The target is a CobQ/CobB/MinD/ParA nucleotide binding domain-containing protein from Chromobacterium, possibly a single domain of it: MNTYTRTAHIVTQGKGGVGKSKAAADLAQALRHLKGRITAYDTDAVNRTLSRTRDLNAVAIELLDEGMQINPRNFDTLMVHLIERDIDAVIDVGSNGFLPLMHYLATSGAIEFLAMNGVRVLLHIIVAGGDELTDTSAGLATMMRLVNAPAVVWLNEHFGPVIKHGKTFEESAIYQEFAPQIFGIVTMPRHDPATTGRDLAEMKERGLTYEEAMAHPQFAGMPGFRILRVWNQIIDSVARATNQEGITA

The starting design is a 63-residue minibinder: MRRDLSSDVEQFIEYFKNSEREDAIKFLRALLDSLISLKNFDGWISDDERYKEEIEILKKLIS

Structure prediction before any mutation:
Amino acid sequence: MNTYTRTAHIVTQGKGGVGKSKAAADLAQALRHLKGRITAYDTDAVNRTLSRTRDLNAVAIELLDEGMQINPRNFDTLMVHLIERDIDAVIDVGSNGFLPLMHYLATSGAIEFLAMNGVRVLLHIIVAGGDELTDTSAGLATMMRLVNAPAVVWLNEHFGPVIKHGKTFEESAIYQEFAPQIFGIVTMPRHDPATTGRDLAEMKERGLTYEEAMAHPQFAGMPGFRILRVWNQIIDSVARATNQEGITA
Amino acid sequence: MRRDLSSDVEQFIEYFKNSEREDAIKFLRALLDSLISLKNFDGWISDDERYKEEIEILKKLIS
């Protein structure tokens, strides 16, 4: 019987540009709100997108050595970080780390090691609609088959609805195959590019959290209200997917 | 920029040089078996030939 005191939330997908870092930033903010503290880790040496949301104070973990090659010893370093802190973690793993991470989790005993030290692994995998559907679905299936850890699936509708042949993700054959391993689903809706989508894009460009944006003069009035609605949606969705109550005092 | 599973396999070759050889081979065999048996899932993962090149790359690396 494992007694978990915290969760390591690993956000990953093999396909680049599918909203992984947005999901990681949203998750980190929501968990910090729900639980009070989290540690964010940015391992994406190319984009450093999670680190651009500066108030999250993401810790950079270098997975690459001098030759721009993944060094498996750097995953060991991440494991040490996770056991030394009694706090939830959000780890943004770049797409070049997807297969090496899968190998590491499947073969190194890391999941067992973390569990013995009170850390639950929860995977967060993006499935995106439109042209991204088949590649992100393949990434989900491969991860679920090779890594024995529970997962939350993030349905990213930015590129189109996550629907195939008239079936939603939950109605799909891929969901039915992996349902016992899928502990939650978060939807990342498409936002109107003229209103909410524009506000979110400006927020991202400025490197602001939702809370900072709502207090920022740039977003006074309707922009701030739209950001608040998005923020409340994210808190509620994360609480349900991770079994947290969305309690705001 | 386009990343897919075949691109990840090629990058994993570089990672492989730093891993325990027996562990890496076991994982590559498991990955190969997973790709060979990967279902279409009613069109959610593309057609039967999607991973043909990845399968051939993995067979070559393991042999």

The site is largely helical. It includes a mostly nonpolar stretch from target F98 to T107, a neighboring surface from L133 to L146, and a loop-rich region from V162 to E177. All structures and outcomes here are model predictions, untested by experiment. Each design is compared with the baseline, the best design up to that point. Mutations are always in the binder.

## Y15M and K39Y

With Y15M and K39Y, the design scores level with the baseline. In helix 1, Y15 rests against target P72, whereas M15 reaches target L64, I70, N96 and P100 and forms a backbone hydrogen bond with I70. Binder D8 and V9 lose target L99, which may offset those gains. Position 39 has no lasting contact either way.

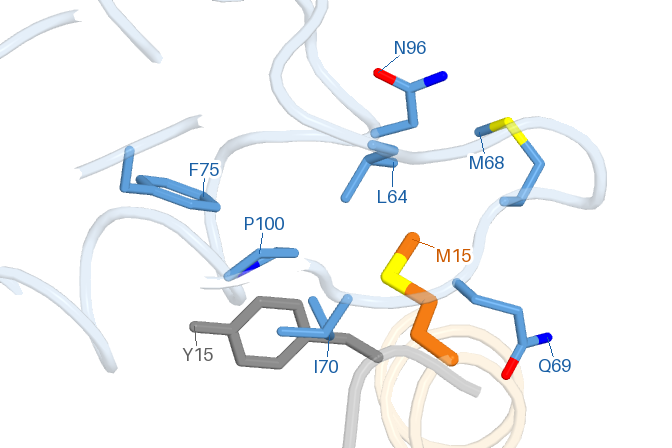
Y15M near target L64, I70, N96 and P100, with the old side chain gray, the new one orange and target residues blue. Throughout, dashed lines are the polar contacts of just the one model drawn; the discussion ignores those that don't recur across predictions.

## S7A

S7A leaves the score essentially unchanged. Neither side chain at this helix 1 position holds a contact with the target, so the hydroxyl appears dispensable in this pose.

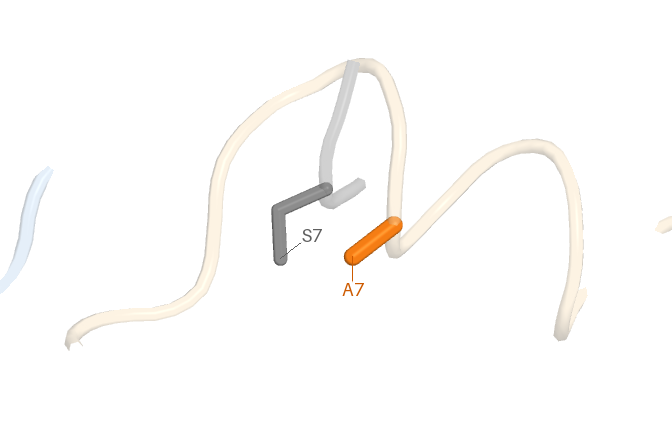
S7A, with no target residue near enough to draw.

## Q11Y and W44V

The pair Q11Y and W44V scores below the baseline, and no reliable pose emerges. Binder Q11 only grazes target N96, but the loop residue W44 lies among target L133, V162, K164, T168, F169, S172 and I174. Valine probably cannot fill that space, although the two mutations cannot be separated here.

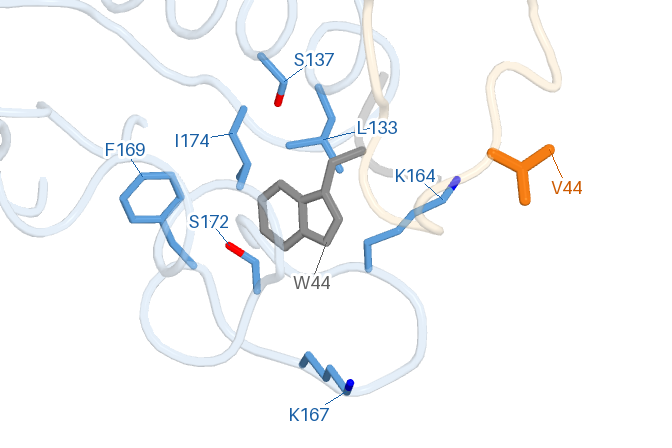
W44V laid onto the earlier pose, among target L133, K164, F169 and I174.

## R50I

R50I makes little difference to the score. This loop position trades a salt bridge with target D135 for simple packing against it, suggesting that the charge pair contributes little.

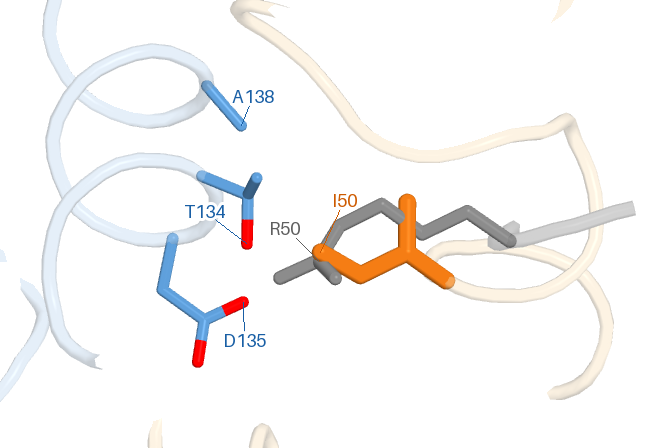
R50I beside target T134, D135 and A138.

## E14K and F41I

Together, E14K and F41I score below the baseline, leaving the binder's placement uncertain. Binder E14 lies against target Q69, while F41 in helix 2 covers target A141, A173, I174, E177 and F178. Either the charge reversal or the loss of the ring could be responsible.

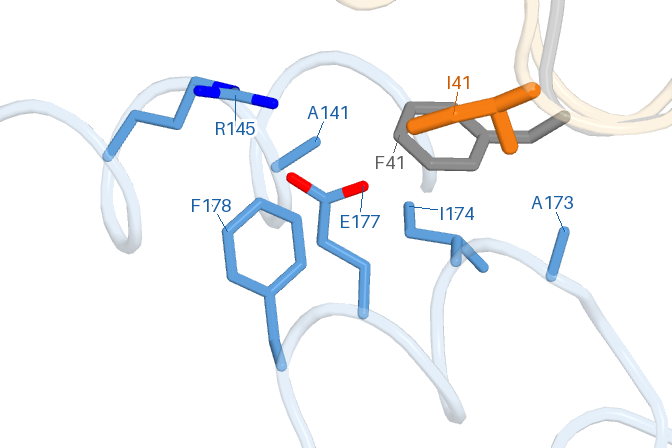
F41I near target A141, I174, E177 and F178.

## R3T and F27N

A design carrying R3T and F27N scores far below the baseline and has no dependable pose. Binder R3 lies along target S95 and N96. F27, in helix 2, sits on target L99, M102, H103, A106, T107 and L146. A small polar amide seems poorly suited to that largely hydrophobic patch, but R3T may share the blame.

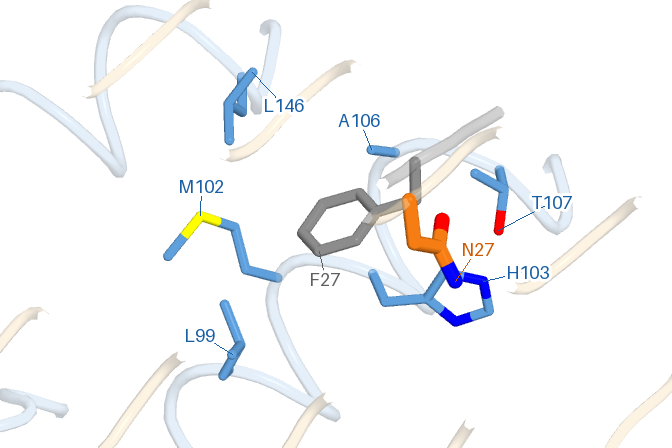
F27N laid onto the earlier pose, facing target L99, M102, H103 and L146.

## E14K

On its own, E14K scores on a par with the baseline. The lysine only brushes target Q69, so the glutamate's packing there seems unimportant. This points to F41I as the likely cause of the earlier pair's decline.

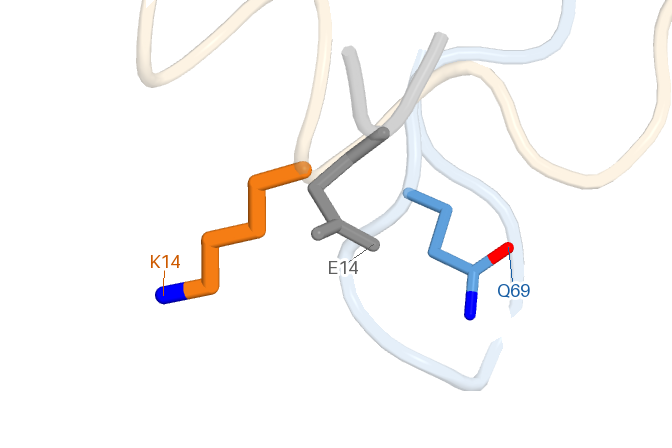
E14K next to target Q69.

## D8F

D8F scores far above the baseline and is carried forward. In helix 1, the aspartate touches only target L99, while the phenylalanine settles against target F98, L99, D135, A138 and G139. The likely benefit is that a nonpolar ring replaces a charge on a greasy surface, where the small A138 and G139 leave it room.

The pose also shifts. Binder S6 and S7 gain hydrogen bonds to target D135 and K15 respectively, and binder F12 exchanges target H103 for M102.

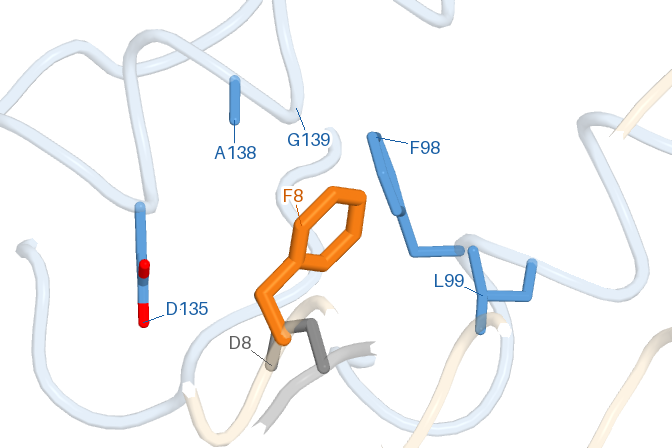
D8F near target F98, L99, D135, A138 and G139, with the old binder laid onto the new pose.

## F12Y and L35S

Combining F12Y with L35S puts the score far below the new baseline. Binder F12 packs against target L99, M102 and T142, of which tyrosine retains only L99. Position 35 loses a faint contact with target A138. The pose moves, binder F8 leaves target F98, and the S6 and S7 hydrogen bonds disappear. A poorly accommodated hydroxyl could explain this, as could serine weakening the binder's own core.

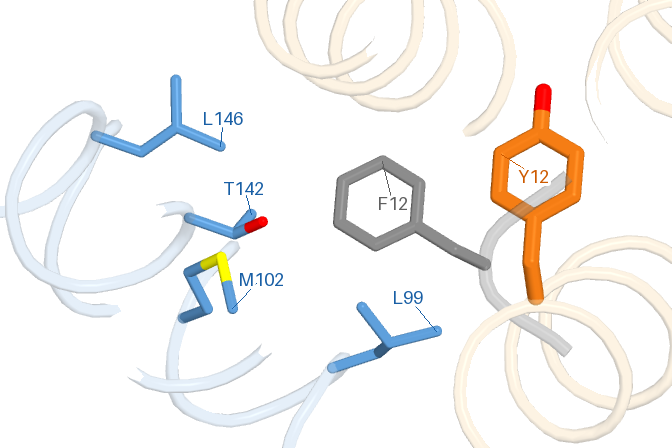
F12Y near target L99, M102, T142 and L146.

## Q11Y

Q11Y alone scores far below the baseline. Glutamine in helix 1 skims target G14 and L99, whereas tyrosine packs against target I70, P72 and P100. These new contacts come with a shifted pose that again loses the S6 and S7 hydrogen bonds and separates binder F8 from target F98. The bulky ring seems to draw the helix out of a better position. The earlier decline therefore cannot be pinned on W44V alone.

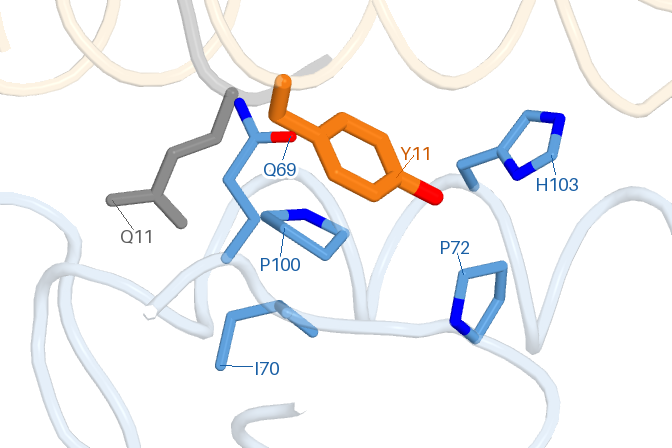
Q11Y near target I70, P72 and P100, with the old binder laid onto the new pose.

## F16L and G43V

The score falls below the baseline with F16L and G43V. Leucine gives up the contact between binder F16 and target H103. In the loop, valine keeps the backbone hydrogen bond to target H165 and adds packing on target K167, but binder W44 loses target T168. Lost aromatic packing and a stiffer loop are both plausible causes.

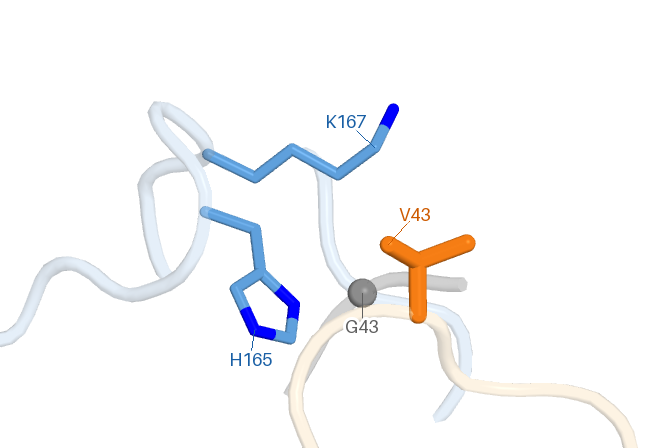
G43V beside target H165 and K167.

## F27W

F27W scores below the baseline. The larger ring keeps target M102, H103, A106 and L146, gaining L99 but losing T107. Binder F12 also loses target M102, and binder Y15 its hydrogen bond to target Q69. Considered alongside F27N, this suggests a patch that suits a nonpolar group of phenylalanine's size.

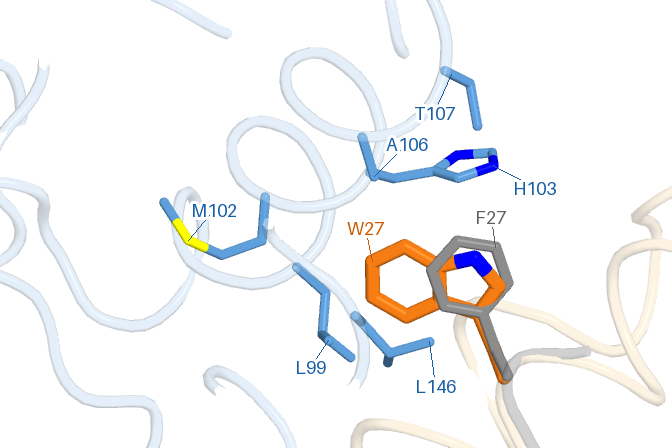
F27W against target L99, M102, H103, A106, T107 and L146.

## S7E and I45L

With S7E and I45L, the design scores above the baseline, and both mutations are kept. Position 7 gives up its hydrogen bond to target K15 and barely reaches target D135. In the loop, leucine packs on target T134 just as isoleucine does, while neighboring binder W44 gains a hydrogen bond to the backbone of target K167. The contacts do not clearly explain the gain or assign it to either mutation.

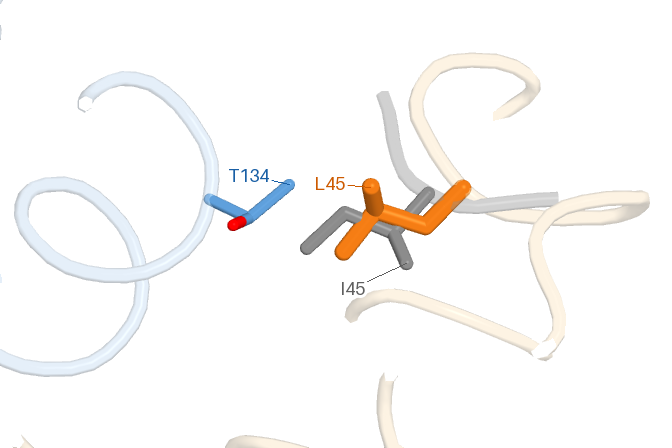
I45L beside target T134.

## Q11V

Q11V scores far below the baseline, with no trustworthy pose. The glutamine's slight contacts with target G14 and L99 hardly account for this. Valine branches close to the backbone and is less favorable in helices, so it may disturb helix 1.

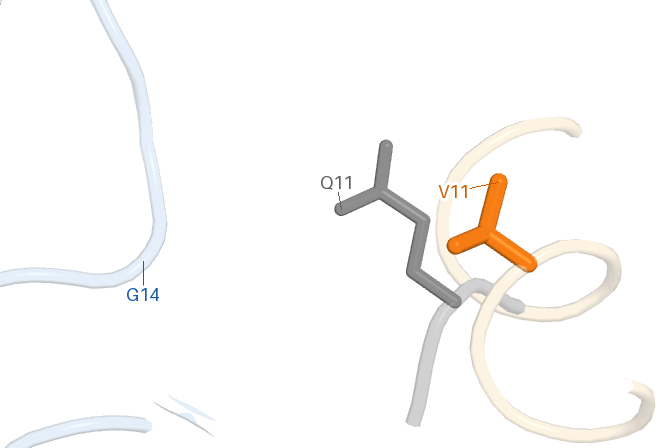
Q11V laid onto the earlier pose, near target G14.

## E7A and L31I

E7A with L31I also scores far below the baseline. Alanine loses a marginal contact with target D135, and position 31 in helix 2 just touches target T142 with either side chain. Binder W44 loses target T168, and binder R50 loses target T134. Since alanine at position 7 is harmless in the starting pose, altered helix packing from isoleucine is a reasonable but unproven explanation.

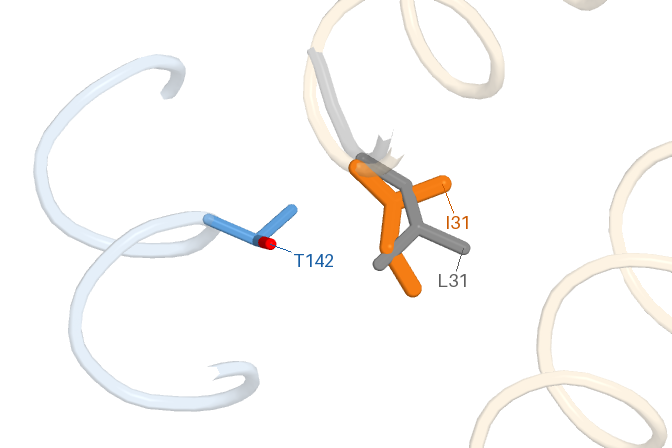
L31I near target T142.

## Q11L and R50E

Q11L and R50E score about even with the baseline, which stays in place. Leucine lightly touches target L99. Glutamate keeps arginine's packing on target T134, adding a hydrogen bond to it and a salt bridge to target K164. Position 11 may accept a helix-friendly side chain of glutamine's size, unless R50E is masking a cost.

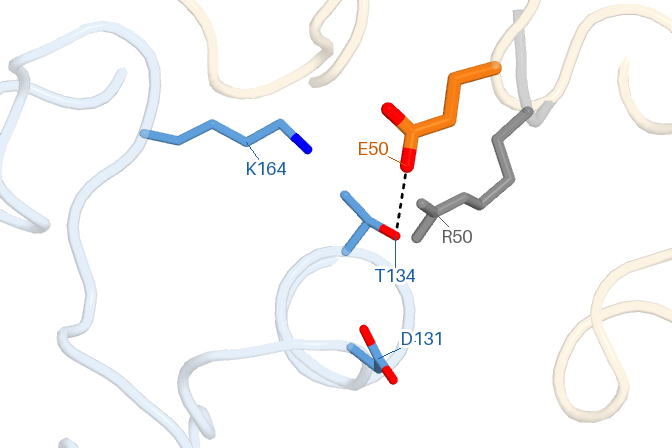
R50E near target D131, T134 and K164.

## The resulting design

The best design carries S7E, D8F and I45L, scores far above the start, and has a confidently predicted interface: MRRDLSEFVEQFIEYFKNSEREDAIKFLRALLDSLISLKNFDGWLSDDERYKEEIEILKKLIS

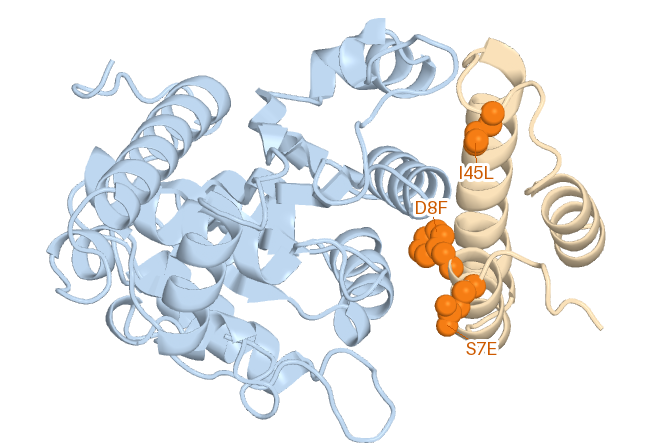
The final complex, with the target pale blue, the binder pale orange and side chains that differ from the start as orange spheres.

## What the target wants

The predictions favor phenylalanines along the target's nonpolar face. The clearest case is binder F8, against target F98, A138 and G139. Binder F12, F16 and F27 extend this coverage across target L99, M102, H103 and L146. Binder W44 occupies the pocket around target L133 and F169, though its contribution is never isolated. Binder F41 also appears worth keeping, despite having no steady contact in the final model.

Polar groups complete the modelled interface: binder S6 bonds to target D135, Y15 to target Q69, S34 to target T142 and R145, and Y51 to target T134 and D135. Binder positions 14 and 50 appear tolerant of charge changes.

The predictions argue against aspartate at binder position 8, tyrosine or valine at 11, and tryptophan at 27. Paired mutations give weaker warnings against polar replacements at 12, 27 and 35, smaller side chains at 16 and 44, isoleucine at 31 and valine at 43. Added contacts are a poor guide when they displace binder F8 or its neighbors.